Fitting an antibody Fv to a ribonuclease P protein

A surface that mixes lysines with nonpolar side chains poses a chemical problem: a binder must cover the greasy patches without stranding charges away from water. The target here, the ribonuclease P protein component from Fastidiosibacteraceae, offers such a site across its helices and strands. All structures and outcomes below are computed, and none is measured.

The target sequence: MLRNTLAKENILRGNEISAAFDHIFHKIYTPHFSFLIAEKSDEIPAVGVIIAKKKVKSAVKRNLCRRLIKESFRRHKHLFVGKAVVAIATKSAKSAQKGELWQSLEQFISASEVL

The starting Fv: VH: QVQLQESGPGLVKPSETLSLTCTVSGGSISSSGYYSGWIRQPPGKGLEWIGSINYNGDTDYNPSLKSRVTISVDTSKNQFSLKMNSMTAADTAVYYCARIAKTRYRGGVVGNGYAVDYWGQGTLVTVSS VL: QSALTQPPSVSGAPGQRVAISCTGSSAKPRIVSDVHWYQQLPRTAPKLLIYGNNQRPSGVPDRFSGSQSGTSASLVITGLQPEDEADYFCQSDDLIDDITVFGTGTKVTVL

Modelled complex:
């Protein structure tokens, strides 16, 4: 059973994010985030976050988005055993409130439960 | 039925500014989920996206053209426009205006990406002295 | 500046099957969104042929089909007909930078 923690091995680094793009088998789109899901060669669930400054200029908002994405992933790691998730913010994230951002994450989790 | 029609000069001198207007009929450019865009095609060559604008005025431009392109929208006239400065012979092309729609899937699920669902007929712009 | 790679041309006799590939490169922004296809008949504007990887707009014959896997997409024409002689372009978006990218184009010739 996976613990609900987010260790270094559960976070994709830049080169790992690039490598994941070659193995994407599923995509989930929500209003404020797009999620690309790739197969991994190991069983360790991992998440990477891409938020372009062009899309979300406020560093406070970018940090909020990163925290919420990671928290959602942490709570639901059991869904992503053997998978890498790359979360990409859409432009609408720049003006979305915390509750709206969380609703996007709930849509992502619900869609992931039926994979 | 949505229709798009380009208008503007067919001949532009080198170093001058191209100005094109697209008039949209049978639909509103103010609808969310749509972008208004410009795409060009040099004779005998492929398609090149120039840029897009949404109803809020948010723009995206092709990085290779960004320094000399401006796209604007006039919602009251249901029109959008392209200005491209410093024209050269390499800019000779057919210019298309376009409606770019965010894709929708069965069950109302929002799709990813944008497709051009309506094209103008295109207007040839020649850059020559 | 990025382009999706397509073969410059493919050909087939009437009734045959042809396939057109559309591939992103690892050195450029990858195809990470859905892929769309356009048919451009001679001296006309392009027309949407396939959207969302495999969806046909109303009026497009079912002999046209599309698929996508990873960074590659394919358009297949079965039962090739003389009127299918045209240029075909794929298109996608770079989700990271919101850049629209067209493929290099494929001329389909009916022999």
């Amino acid at each position: 059973m996976l613990r609900n923690t987010l260790a270094k091995e559960n976070i994709l680094r830049g080169n790992e994010i690039s490598a994941a793009f070659d193995h994407i088998f599923h995509k989930i789109y929500t209003p404020h985030f797009s999620f690309l899901i790739a197969e991994k060669s190991d069983e360790i669930p991992a998440v990477g976050v891409i938020i372009a400054k062009k899309k979300v200029k406020s560093a406070v908002k970018r940090n909020l988005c990163r925290r919420l994405i990671k928290e959602s992933f942490r709570r639901h790691k059991h869904l992503f055993v053997g998978k890498a998730v790359v979360a990409i913010a859409t432009k609408s994230a720049k003006s979305a409130q915390k509750g709206e951002l969380w609703q996007s994450l709930e849509q992502f989790i619900s869609a992931s439960e039926v994979l | 039925q949505v229709q798009l029609q380009e208008s503007g000069p067919g001949l532009v001198k080198p170093s001058e500014t191209l100005s094109l207007t697209c008039t949209v009929s049978g639909g509103s450019i103010s609808s969310s989920g749509y972008y208004s865009g410009w795409i060009r095609q040099p004779p005998g060559k492929g398609l090149e996206w120039i840029g897009s604008i949404n109803y809020n005025g948010d723009t995206d431009y092709n990085p290779s053209l960004k320094s000399r392109v401006t796209i604007s929208v006039d919602t009251s006239k249901n029109q959008f426009s392209l200005k491209m400065n410093s024209m050269t012979a390499a800019d000779t092309a057919v210019y298309y205006c376009a409606r770019i729609a965010k894709t929708r899937y069965r069950g109302g699920v929002v799709g990813n990406g944008y497709a051009v669902d309506y094209w103008g007929q295109g207007t040839l712009v020649t850059v020559s002295s | 500046q990025s382009a999706l790679t397509q073969p410059p041309s493919v050909s087939g006799a009437p009734g045959q099957r042809v396939a057109i590939s559309c591939t992103g490169s690892s050195a450029k922004p990858r195809i990470v969104s859905d892929v769309h296809w356009y048919q451009q008949l001679p001296r006309t504007a392009p027309k949407l042929l396939i959207y969302g990887n495999n969806q046909r707009p109303s009026g497009v014959p079912d002999r046209f089909s599309g698929s996508q896997s990873g960074t590659s997409a394919s358009l297949v024409i079965t039962g090739l007909q003389p009127e299918d002689e045209a240029d075909y372009f794929c298109q996608s978006d770079d989700l990271i930078d919101d850049i629209t990218v067209f493929g290099t184009g494929t001329k389909v010739t009916v022999l």

Numbering runs sequentially along each chain, without an antibody numbering scheme. Binder residues are marked heavy or light, and the others are the target's. Each candidate is built on the baseline, the best design so far, and compared with it.

Q: Suppose heavy G33N and G107N and light R30K and I31G were present. Would this Fv become a poorer binder?

A: No, it is predicted to be about as good, and the baseline stays. Light R30, in CDR-L1, rests against target F21 and forms a salt bridge with D22, while the lysine does neither here. The other positions have no steady contact before or after. The contacts do not explain why the loss costs so little.

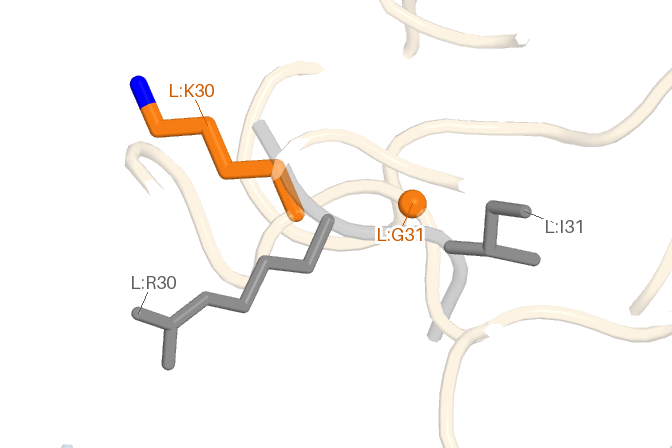
Light R30K and I31G, with the old binder overlaid on the new pose and no target residue near enough to draw; close-ups show old side chains gray, new ones orange and target residues blue. Here and below, any dashes link polar atoms that lie close in one sampled model; only those that persist from model to model count as bonds in the text.

Q: How do light R30K and D97F alter recognition of the target?

A: Predicted recognition improves, and both swaps enter the baseline. This time light K30 keeps the contacts with F21 and D22. In CDR-L3, light 97 trades a backbone hydrogen bond to K54 for packing against A52. Burying a phenyl ring beside that small nonpolar residue may help, though neither swap is tested alone.

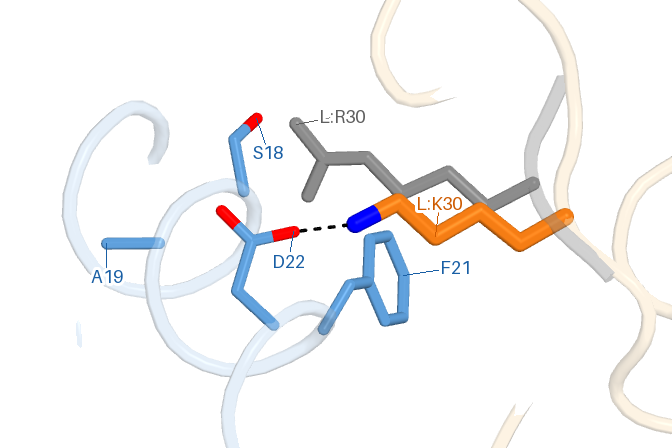
Light R30K beside target F21 and D22.

Q: Relative to the baseline, would heavy V110L and N112E be expected to raise or lower binding?

A: Raise it, most likely, and both CDR-H3 swaps are kept. Heavy L110 grazes target Y29, where valine had no steady contact. Heavy E112 still lies against Y29 but loses the asparagine's hydrogen bond to S34. Added negative charge may suit this basic target, but the contacts offer no clear explanation.

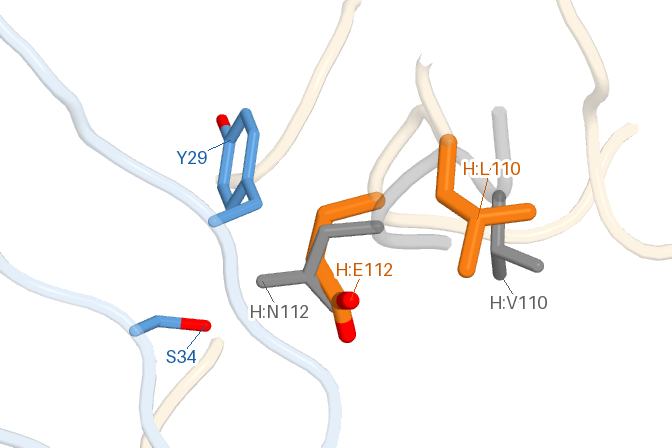
Heavy N112E and V110L with target Y29 and S34.

Q: Do light I31V and D98R bring about stronger binding?

A: No, predicted binding weakens sharply, and the baseline stands. Light I31 packs against F21, and light D98, in CDR-L3, pairs with K55 and K91. The candidate cannot be placed reliably, so its contacts are unknown. Arginine facing two lysines suggests repulsion, although the shorter valine could contribute.

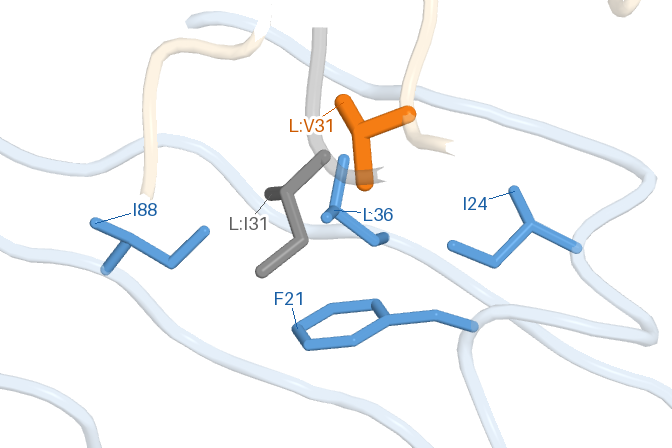
Light I31V among target F21, I24, L36 and I88.

Q: Do heavy Y105N, V109I, G113I and Y114F push affinity up or down?

A: Up, by prediction, and all four join the baseline. None of these CDR-H3 positions had a steady contact before. Now heavy N105 hydrogen-bonds to the backbone of Y29 and lies against that residue, heavy I113 also packs on Y29, and heavy I109 meets T30 and Q107. Heavy F114 has no steady contact. Meanwhile heavy E112 leaves Y29 for T90 and a hydrogen bond to S92. The wider grip plausibly explains the gain, which belongs to the group.

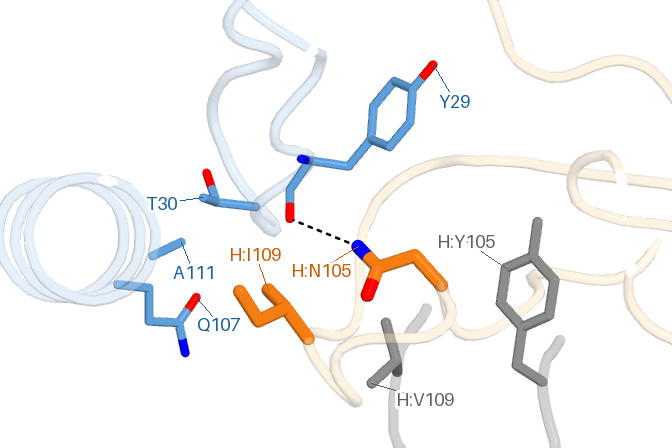
Heavy V109I and Y105N with target Y29, T30, Q107 and A111.

Q: Suppose heavy D60N and V116I were present. Would the Fv become a poorer binder?

A: Yes, a poorer one is predicted, so neither is kept. Heavy D60, in CDR-H2, forms salt bridges with K54 and K91, whereas neutral asparagine manages only a hydrogen bond to K54. Heavy 116 has no steady contact either way. The lost charge is the likelier cause, apparently outweighing a regained bridge from light K30 to D22 and new packing of light D98 on K55.

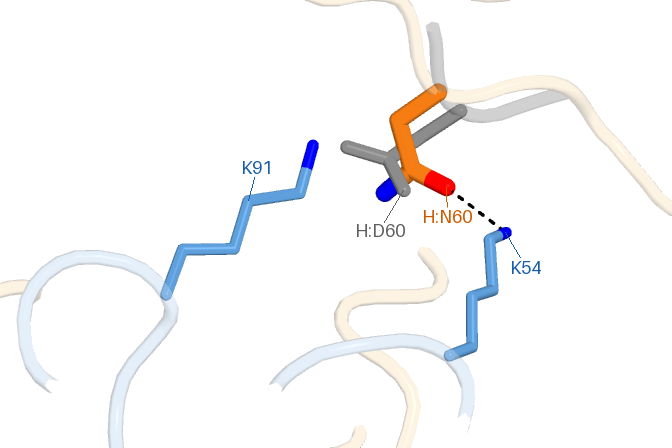
Heavy D60N with target K54 and K91.

Q: How do light V32F and S33A alter recognition?

A: Modelled recognition worsens, and both CDR-L1 swaps are dropped. Light F32 keeps the backbone hydrogen bond to K27 but loses valine's packing on L36. Light A33 loses serine's backbone bond to K27 and only brushes K27 and Y29. Although light I31 gains contact with I88, the loop seems to sit less well along the target strand.

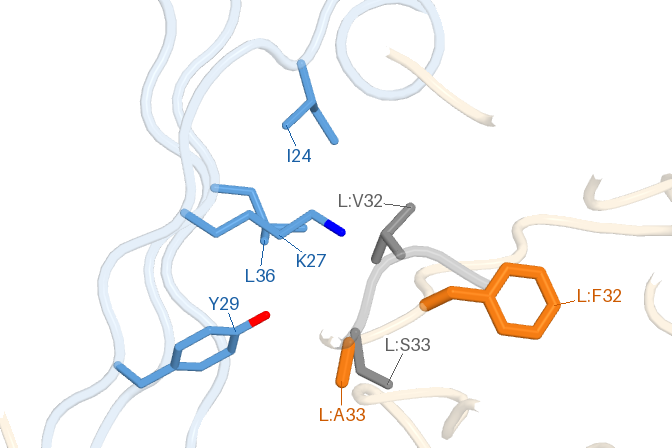
Light V32F and S33A with target I24, K27, Y29 and L36.

Q: Would light K28D and S33A be expected to raise or lower binding?

A: Lower it, most likely, leaving the baseline unchanged. Light 28, also in CDR-L1, has no steady contact as either residue, and here light A33 retains the backbone bond to K27. The contacts leave this decline unexplained.

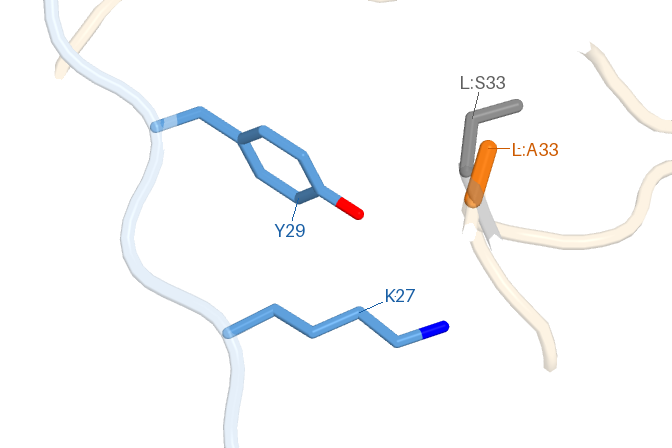
Light S33A with target K27 and Y29.

Q: Do heavy D60N and light V32F together bring about stronger binding?

A: No, computed binding weakens, and the pair is set aside. Again heavy N60 replaces its salt bridges with a hydrogen bond to K54, and light F32 holds K27 but loses L36. Light I96 also slips off I88. The ring may be too bulky for valine's place, but either swap could account for the decline.

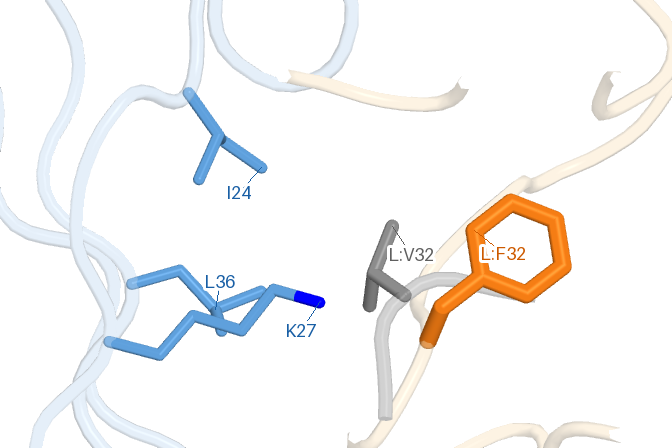
Light V32F with target I24, K27 and L36.

Q: What is your opinion of heavy D58F and D60N: does affinity go up or down?

A: Down, and by a large predicted margin, so the baseline holds. Heavy D58 pairs with K94, while phenylalanine finds no steady partner. Heavy N60 gives up both lysine bridges and merely grazes K91, and light D98 loses its own bridge to K91. Stripping both charges from CDR-H2 appears to loosen the hold on the lysine cluster.

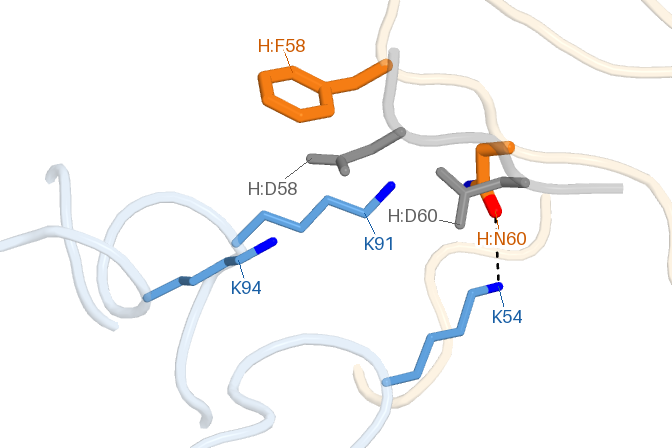
Heavy D60N and D58F with target K54, K91 and K94.

Q: Suppose light S26K and S33P were present. Would the Fv become a poorer binder?

A: Yes, the prediction is poorer, and neither carries forward. Light 26 loses a faint contact with D22. Light P33 rests against K27 without serine's backbone bond, perhaps because proline lacks an amide hydrogen and restricts the loop's shape. Light K30 gains packing on F21, but heavy N105 loses its bond to the Y29 backbone.

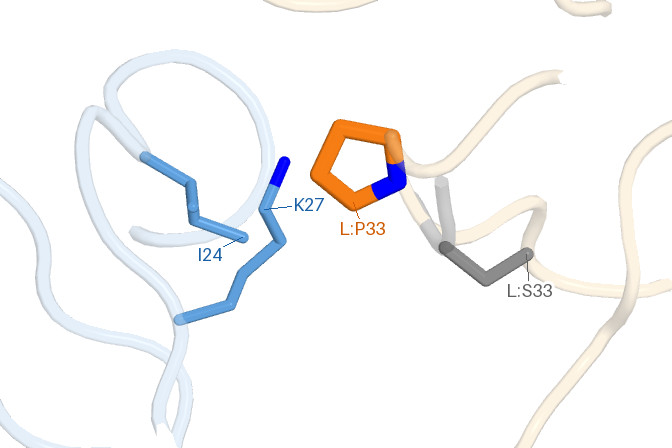
Light S33P with target I24 and K27, the old binder overlaid on the new pose.

Q: How do heavy D60S and L110Y and light L95F and I96N alter recognition?

A: Predicted recognition worsens greatly, and all are discarded. In the baseline, heavy D60 bridges K54 and K91, and heavy L110 skims T30 and P31. Light L95 packs on Y29 and light I96 on I50 and I88, and both CDR-L3 residues make backbone bonds to K55. No dependable pose emerges for the candidate. Removing a charge and putting a polar amide in a greasy patch are both plausible costs.

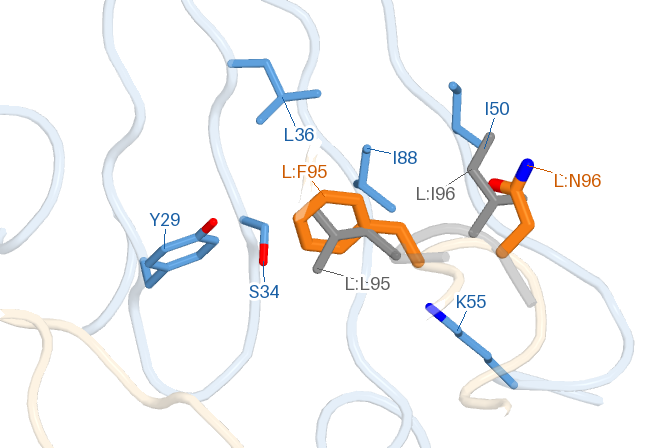
Light L95F and I96N with target Y29, L36, I50, K55 and I88.

Q: Would heavy N105H and light D34N be expected to raise or lower binding?

A: Lower it substantially, most likely, so the baseline remains. Both original residues pack and hydrogen-bond at Y29, with light D34, in CDR-L1, making backbone and side-chain bonds. The candidate's placement is too uncertain to yield contacts. Since histidine changes shape and asparagine removes charge, this network may need a close match in both.

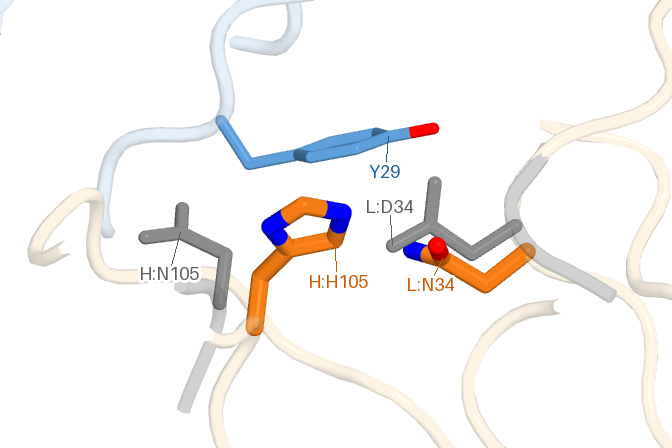
Light D34N and heavy N105H around target Y29.

Q: Do light V32D and D34W bring about stronger binding?

A: No, modelled binding weakens markedly, and neither is adopted. Light D32 abandons K27 and L36 for a backbone bond to Y29. Light W34 packs on Y29 without the aspartate's hydrogen bonds. Heavy N105 loses its backbone bond to Y29, and heavy I113 its packing there. New contacts of heavy I109 with Y29, light K30 with D22 and light D98 with K91 seem unable to offset the disturbed strand pairing.

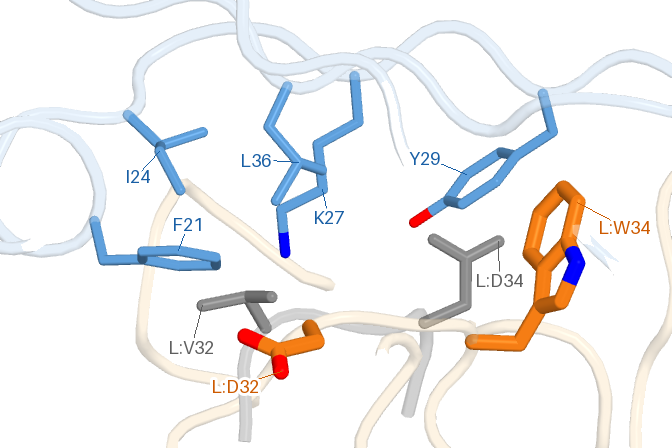
Light V32D and D34W with target I24, K27, Y29 and L36.

The best design overall carries light R30K and D97F with heavy Y105N, V109I, V110L, N112E, G113I and Y114F. It is predicted to bind far better than the start, with a confidently modelled interface.

Its sequence: VH: QVQLQESGPGLVKPSETLSLTCTVSGGSISSSGYYSGWIRQPPGKGLEWIGSINYNGDTDYNPSLKSRVTISVDTSKNQFSLKMNSMTAADTAVYYCARIAKTRNRGGILGEIFAVDYWGQGTLVTVSS VL: QSALTQPPSVSGAPGQRVAISCTGSSAKPKIVSDVHWYQQLPRTAPKLLIYGNNQRPSGVPDRFSGSQSGTSASLVITGLQPEDEADYFCQSDDLIFDITVFGTGTKVTVL

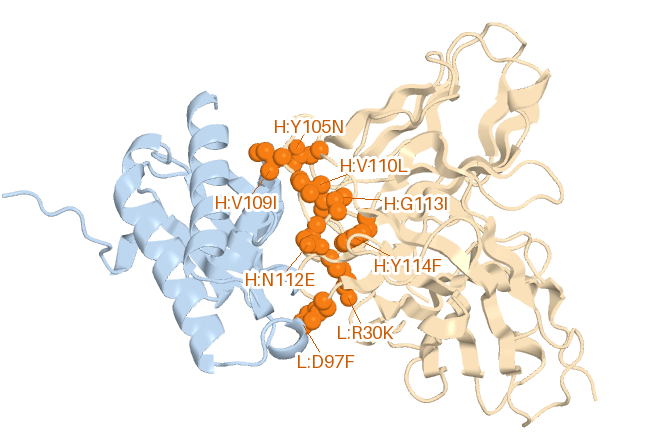
The final complex, with the target pale blue, the binder pale orange and side chains that differ from the start as orange spheres.

Since swaps always come in groups, preferences at single positions are inferences. The predictions favor aspartates at heavy 58, heavy 60 and light 98, facing the target's K54, K55, K91 and K94. They favor hydrogen bonds along the strand bearing K27 and Y29, from light V32, S33 and D34 and heavy N105. Nonpolar side chains complete the fit: light V32 on L36, light I96 on I50 and I88, light F97 on A52, light L95 and heavy I113 on Y29, and heavy I109 on T30 and Q107.

They disfavor neutralising or reversing the acidic residues, bulk or charge at light 32, proline at light 33, a polar residue at light 96, and swaps that disturb the hydrogen bonds around Y29.